Engineer: The binder covers a largely helical surface of a type-4 uracil-DNA glycosylase from a viral metagenome, where hydrophobic side chains lie among lysines and arginines.

The target sequence is MHPKDIIDYECEDCDLHKLRTNVVWGNGNYLSKIAFIGESPGASEDEEGLAFVGDSGILLMKTFWALKRQKKEFLYLNILRCRPPKNRNPSKIEIRACDKYLRKQIQCCPNLKVLVALGRVSWTALTGSELSVIANHGKVIKNGKFKILYTYHPSFLLRNRNIEIKKDFIRDIRKAINLSRGGRI

The starting 69-residue minibinder is MSEEESEKAFLYLVDGDEDDNGGVYFNPDLITNLEDFEEYLRILSPKQREKLLKYLKEHPEELEKIISK

Backbone model:
Amino acid sequence: MHPKDIIDYECEDCDLHKLRTNVVWGNGNYLSKIAFIGESPGASEDEEGLAFVGDSGILLMKTFWALKRQKKEFLYLNILRCRPPKNRNPSKIEIRACDKYLRKQIQCCPNLKVLVALGRVSWTALTGSELSVIANHGKVIKNGKFKILYTYHPSFLLRNRNIEIKKDFIRDIRKAINLSRGGRI
Amino acid sequence: MSEEESEKAFLYLVDGDEDDNGGVYFNPDLITNLEDFEEYLRILSPKQREKLLKYLKEHPEELEKIISK
């Protein structure tokens, strides 16, 4: 079953259905060993119906090309599937209401081994932990059959000129890819 | 590929301009079809895209590899 088929595209379990243009299931390859999990759809994603097609998605793609990897290799999901107005942070109520889709989407992907939590909202939703990303980027925990790796949300890099954060980000992405390959390779 | 090489490439793609003489970052081995090429163009700035297209015009063998996929 494809993770796009998990979604009720008429869902009204939170108030965001009143404001969205499209329900955004995610994007990419459901046979991937890695899912990159962001926060919520932005304006471009809401319009196009696909995750990670805006500026944050483009920045993430730049790390893949720099690592000689392709966007099409990976799975992309968000904590929410509906755009919050003006791209505000998701509320706890919205996260809880949408979590059933996220859980089923992760479970239906047969090869998935590594989840990359892009930012604190994603990390907290996946792990319950409220650790700061600045102090904890690169952290890996085990959650059942999955490893969850914490790093920055790409939007933070768009607004922050610190070169060391950019280097840390691509190092974290490389680490996630290596983890998905089992280290034995 | 070394961390240094990937970091340099990433900084070129993100910061968009100054590197060692304005070189073109392009790896045709990552392009498996025209859709891949179109996705690569989307991550480039207008200036970077212009440089790549000039490079491909001057190197028709590289362009042929892309259009023949």
């Amino acid at each position: 079953m494809h993770p796009k088929d998990i979604i009720d595209y008429e869902c009204e379990d939170c108030d965001l259905h009143k404001l969205r243009t499209n329900v955004v299931w995610g994007n990419g390859n459901y046979l991937s060993k890695i899912a990159f999990i962001g926060e919520s759809p932005g304006a471009s994603e809401d319009e196009e119906g696909l995750a990670f097609v805006g500026d944050s998605g483009i920045l993430l793609m730049k790390t893949f090309w720099a690592l000689k990897r392709q966007k099409k290799e990976f799975l992309y999901l968000n904590i929410l599937r509906c755009r919050p107005p003006k791209n505000r942070n998701p509320s706890k109520i919205e996260i809880r209401a949408c979590d059933k889709y996220l859980r089923k989407q992760i479970q239906c992907c047969p090869n998935l081994k590594v989840l990359v939590a892009l930012g604190r909202v994603s990390w907290t939703a996946l792990t319950g932990s409220e650790l700061s990303v600045i102090a904890n980027h690169g952290k890996v925990i085990k959650n059942g059959k999955f490893k969850i790796l914490y790093t920055y949300h790409p939007s933070f890099l768009l607004r922050n000129r610190n070169i060391e954060i950019k280097k840390d980000f691509i190092r974290d992405i490389r680490k996630a890819i290596n983890l998905s390959r089992g280290g034995r390779i | 590929m070394s961390e240094e090489e990937s970091e340099k490439a990433f900084l070129y793609l993100v910061d968009g301009d100054e590197d060692d003489n304005g070189g073109v970052y392009f790896n045709p081995d990552l392009i498996t079809n025209l859709e891949d090429f179109e996705e690569y163009l989307r991550i480039l700035s207008p200036k970077q895209r212009e440089k790549l297209l000039k490079y491909l015009k001057e190197h028709p063998e590289e362009l042929e590899k892309i259009i023949s996929k």

How does it sit?

Analyst: Its first helix lies against target residues including Lys62, Lys166 and Ile170, while a loop and its second helix flank the target's Trp65. Every structure and binding effect here is computed, not measured.

Engineer: What does the opening round, E3Y, F10H and L13H, do?

Analyst: It is expected to be a far weaker binder. In the binder's first helix, Glu3 rests against the target's Arg174, Phe10 nestles among Leu59, Thr63, Leu157 and Ile170, and Leu13 covers Lys62 and Trp65. Polar histidines may suit these greasy sites poorly, but the variant has no reliable placement to inspect.

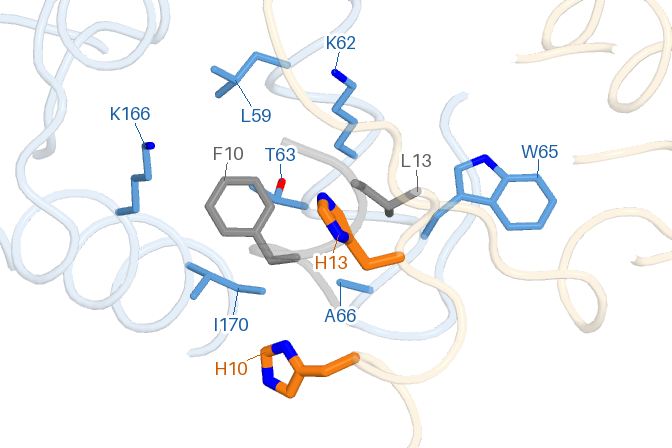
F10H and L13H overlaid on the earlier pose near target Lys62, Trp65 and Ile170, with old side chains gray, new ones orange and target residues blue. Dashes in these pictures mark polar contacts in a single prediction; the description keeps to bonds found in a majority of the models.

Engineer: How about D15Y, R42Y and I43N?

Analyst: Binding is much less likely, by the model, and the pose is uncertain. The swaps remove binder Asp15's salt bridge to the target's Lys166 and put a polar amide where Ile43, in the second helix, meets Ile58, Met61 and Trp65. Either could hurt; binder Arg42 only grazes the target.

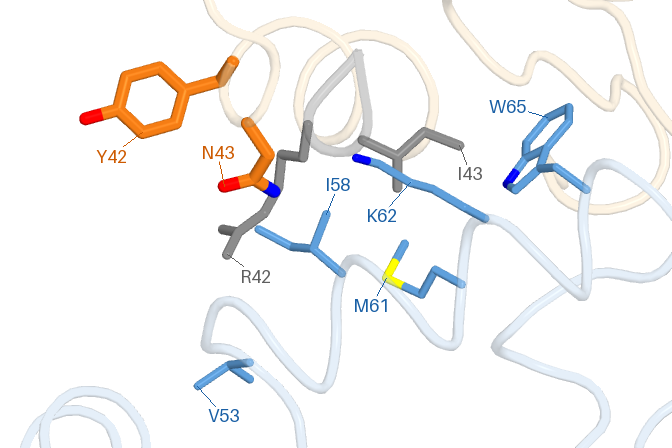
I43N and R42Y overlaid on the earlier pose, near target Val53, Ile58 and Trp65.

Engineer: And F10Y, Y25F and L30P?

Analyst: Expect a far weaker binder, with no dependable pose. A hydroxyl may crowd binder Phe10's pocket. In the loop, Tyr25 and Leu30 both touch the target's Trp65, and proline could distort Leu30's backbone hydrogen bond to Gln70.

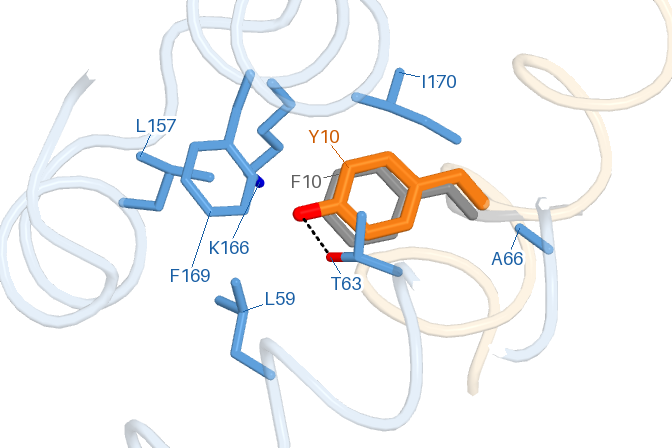
F10Y among target Leu59, Thr63, Leu157 and Ile170.

Engineer: What comes of S6F, L30G and L34I?

Analyst: The model finds binding far less likely and cannot settle on a placement. Phenylalanine cannot make binder Ser6's hydrogen bond to the target's Arg174, and glycine strips away Leu30's cover of Trp65 and Lys68. Binder Leu34 has no lasting contact to lose.

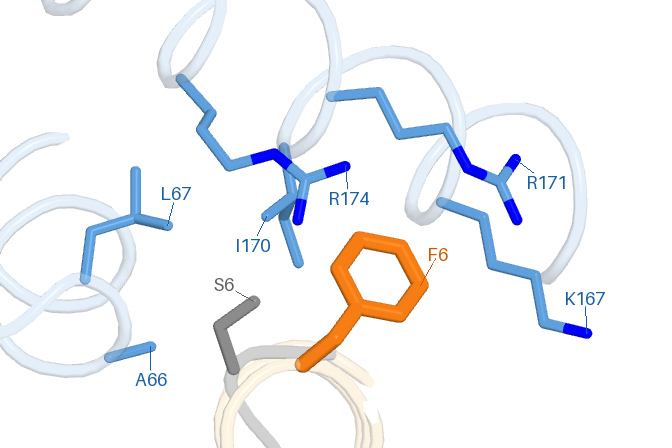
S6F near target Ala66, Ile170 and Arg174.

Engineer: Next is L13E, V14S and L30F.

Analyst: That is expected to be a much weaker binder. Binder Leu13 and Val14 shelter the hydrocarbon stems of the target's Lys62 and Lys166, which polar replacements probably do less well. Without a credible pose, the fit of binder Phe30 is unknown.

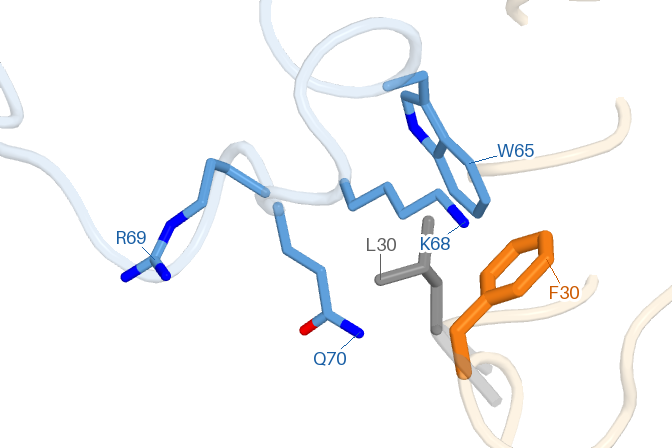
L30F overlaid on the earlier pose, beside target Trp65, Lys68 and Gln70.

Engineer: What about E3Q, D15Y and T32V?

Analyst: By the model, it is far less likely to bind, and its position is unresolved. The binder sheds acids beside the target's Arg174 and Lys166, along with the Thr32 hydroxyl that bonds to Lys72. Losing these polar partners together may be costly.

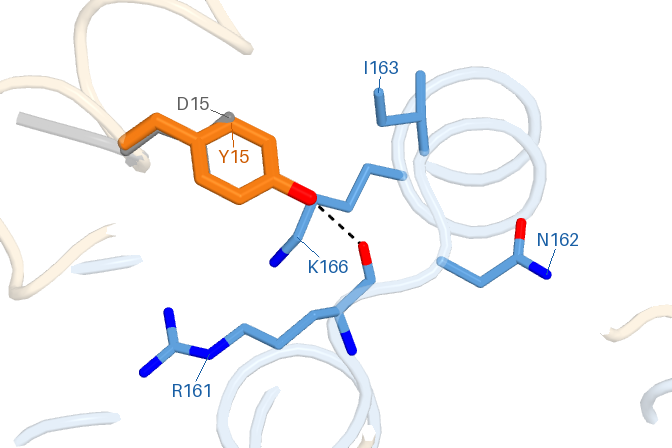
D15Y near target Arg161, Ile163 and Lys166.

Engineer: Then E7A, Y25F and I43V?

Analyst: It is expected to bind about equally well, so the starting design remains the current lead. Binder Ala7 loses glutamate's salt bridge to the target's Arg171, but Phe25 still meets Trp65, Val43 keeps isoleucine's partners, and Leu11 gains Lys167. That bridge and the tyrosine hydroxyl look dispensable here, though effects could cancel.

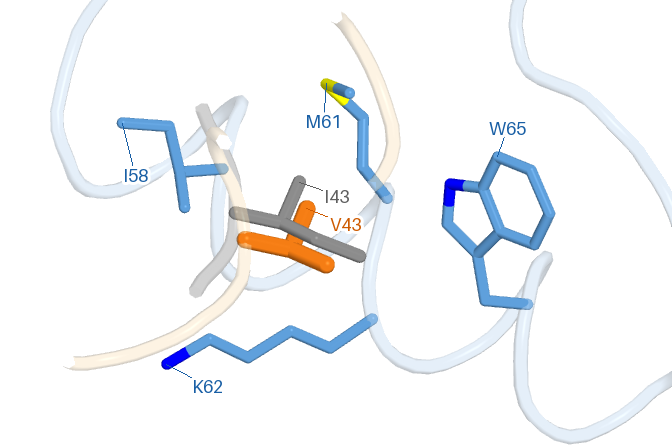
I43V against target Ile58, Met61, Lys62 and Trp65.

Engineer: How do E7Y, F10G and L13I fare?

Analyst: A far weaker binder is expected, with no trustworthy pose. Besides losing Glu7's bridge, the binder gives up the ring filling the pocket by the target's Ile170. Glycine and branched isoleucine could also destabilize the first helix.

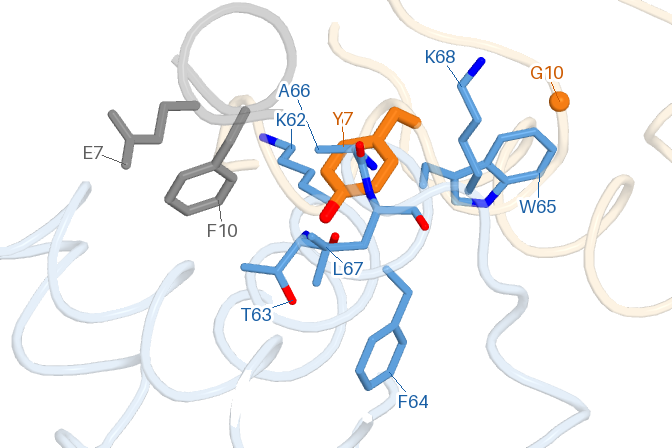
F10G and E7Y overlaid on the earlier pose, near target Lys62, Thr63 and Ala66.

Engineer: And M1K, F10L and I31E?

Analyst: Binding becomes much less likely, by the model, which offers no firm placement. Charges replace binder Met1, beside the target's Lys68, and Ile31, against Trp65. Leucine keeps position 10 hydrophobic but may underfill the pocket.

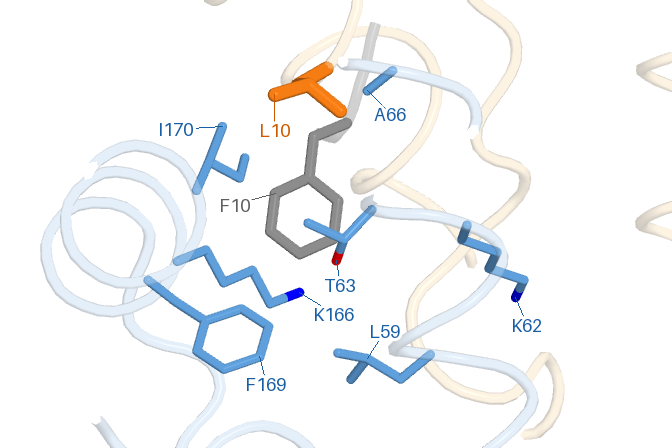
F10L among target Leu59, Thr63, Phe169 and Ile170.

Engineer: What follows from E7R, L13M and I31M?

Analyst: The prediction is a far weaker binder, its pose unclear. Binder Arg7 could repel the target's Lys167 and Arg171, where glutamate was complementary. Flexible methionines may also fit Trp65 less snugly than the binder's Leu13 and Ile31.

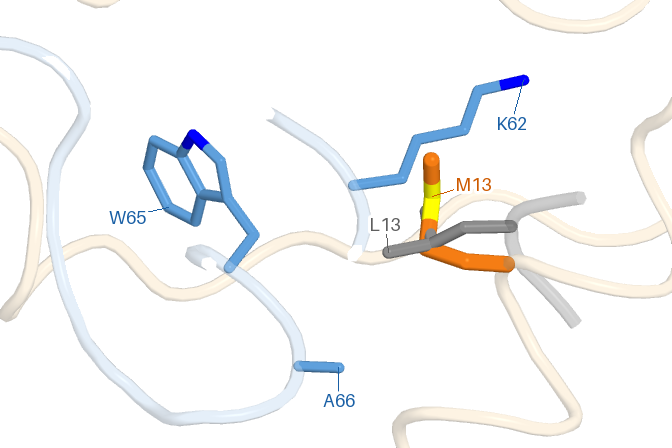
L13M overlaid on the earlier pose, beside target Lys62, Trp65 and Ala66.

Engineer: What about E3Y, F10V and N27D?

Analyst: This one is far less likely to bind, by the model, and lacks a convincing pose. Valine probably cannot reach as deeply as binder Phe10, and Glu3's charge near the target's Arg174 disappears. Binder Asn27 merely brushes Trp65 and Lys68.

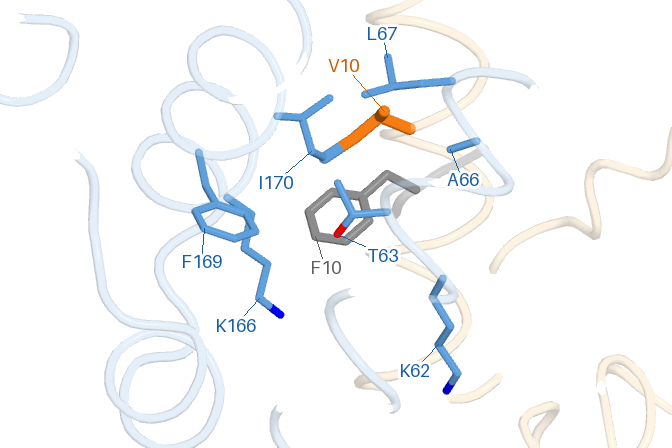
F10V near target Thr63, Ala66 and Ile170.

Engineer: And F10L, Y25L and L30R?

Analyst: Expect a much weaker binder, again without a reliable placement. The binder loses rings in the pocket and against the target's Trp65, while Arg30 puts positive charge where leucine touches Lys68. Their contributions cannot be separated.

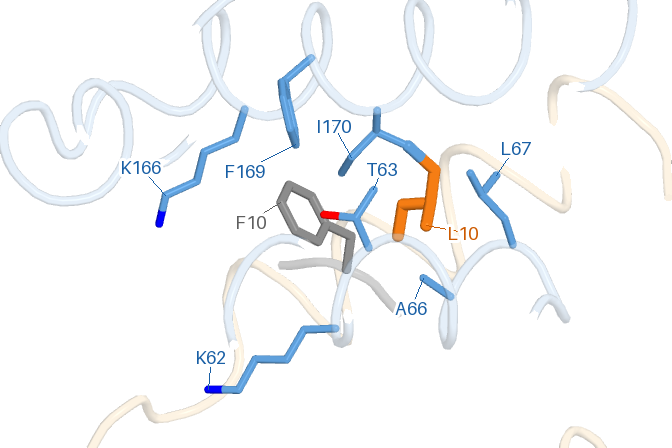
F10L near target Lys62, Thr63, Phe169 and Ile170.

Engineer: How does the round with D15N, F37L and I43F go?

Analyst: It is expected to be a far stronger binder and becomes the current lead, carrying all three swaps forward. Binder Phe43 meets the target's Ile58, Met61, Lys62 and Trp65 as isoleucine did, perhaps filling that patch more fully. Asn15 trades the salt bridge to Lys166 for a hydrogen bond, and Leu37, like its predecessor, has no persistent target contact.

Elsewhere, binder Ser6 now bonds to the backbone of the target's Ala66, and Glu7 and Leu11 settle against Arg171 and Lys167, while Met1's contacts and Leu30's bond to Gln70 disappear. No swap can be credited alone.

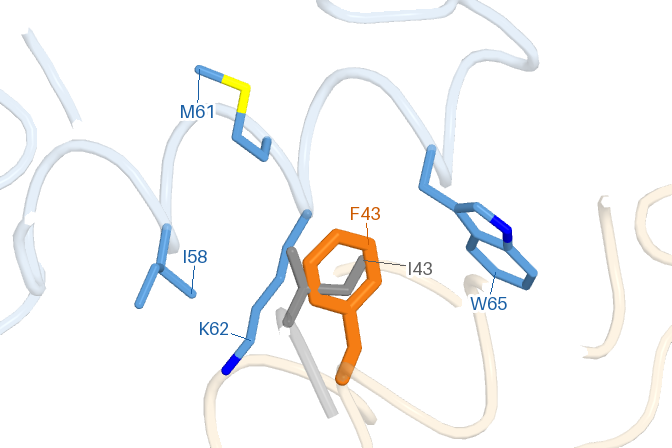
I43F against target Ile58, Met61, Lys62 and Trp65.

Engineer: On that design, what do E3D, F10N and L11F do?

Analyst: They make binding far less likely, by the model, and leave the pose uncertain. Shorter aspartate may miss binder Glu3's salt bridge to the target's Arg174, and asparagine brings polarity into Phe10's pocket. A ring could also crowd Leu11's place against Ile163, Lys166 and Lys167.

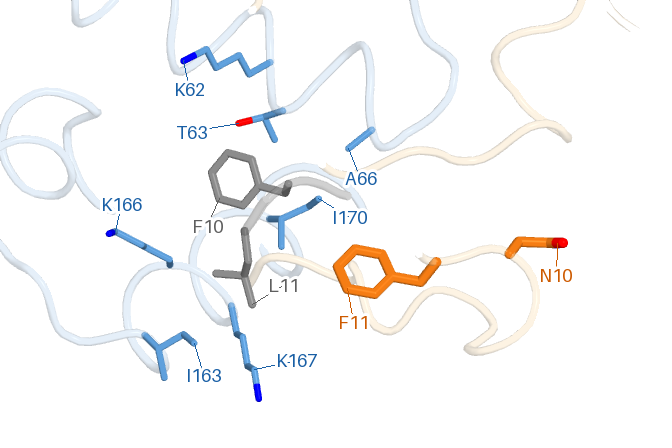
F10N and L11F overlaid on the earlier pose, near target Ile163, Lys166 and Ile170.

Engineer: And S6K, F10W and T32N?

Analyst: That is expected to be a far weaker binder than the current lead, with no secure placement. Lysine replaces binder Ser6, the small partner of the target's Ala66, and tryptophan may overfill the pocket. Binder Thr32 now only skims Lys68.

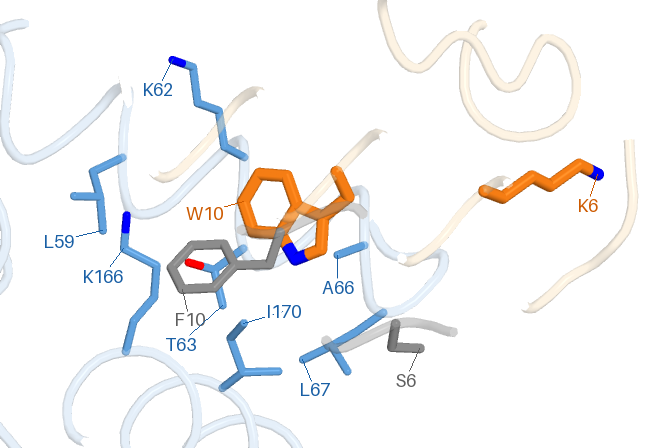
F10W and S6K near target Leu59, Ala66 and Ile170.

Engineer: What happens with E18K, D29L and I31V?

Analyst: Binding is more likely, by the model, so these loop swaps join the current lead. Binder Leu29 keeps aspartate's backbone hydrogen bond to the target's Lys68, and Val31 touches Trp65 as isoleucine did. Yet Lys18 comes near the like-charged Arg161, where glutamate had no stable contact, and Asn15 loses its bond to Lys166. The contacts do not explain the gain.

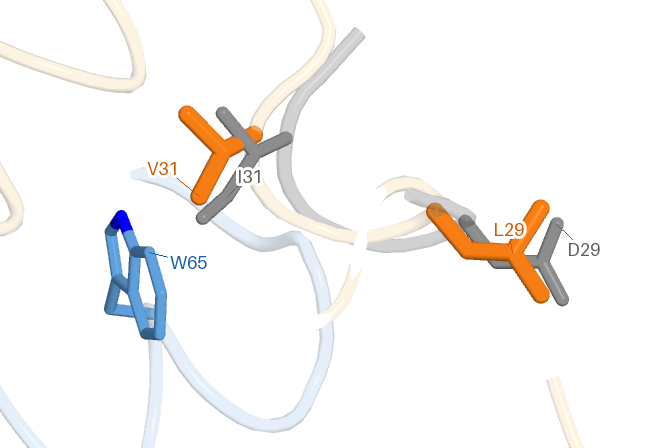
I31V and D29L with target Trp65.

Engineer: Which design comes out best overall?

Analyst: That one, with D15N, E18K, D29L, I31V, F37L and I43F. It is expected to be a far stronger binder than the start, and its interface is confidently modelled.

Its sequence is MSEEESEKAFLYLVNGDKDDNGGVYFNPLLVTNLEDLEEYLRFLSPKQREKLLKYLKEHPEELEKIISK

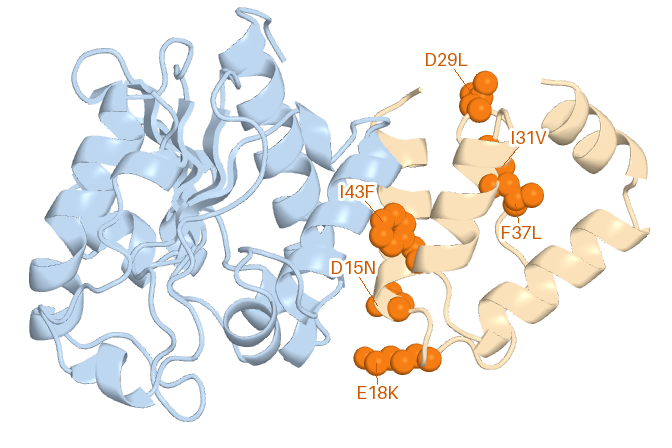
The whole final complex, target pale blue and binder pale orange, with side chains changed from the start as orange spheres.

Engineer: So what does this target want from a binder?

Analyst: The predictions favor binder Phe10 in the pocket lined by the target's Leu59, Thr63, Leu157, Phe169 and Ile170, with Leu11, Leu13 and Val14 covering nearby hydrophobic groups and lysine stems. Around the target's Trp65, they favor binder Leu30, Tyr40 and hydrophobic side chains at 31 and 43, valine and phenylalanine in the best design. At the edge, a small hydrogen-bonding Ser6 meets the target's Ala66, and Glu3 and Glu7 pair with Arg174 and Arg171, though the latter bridge seems optional.

They argue against replacing binder Phe10, Leu13 or Leu30, or making positions 31 and 43 polar. Every such variant is predicted to bind far more weakly, but each carries other swaps too, so these preferences remain inferences.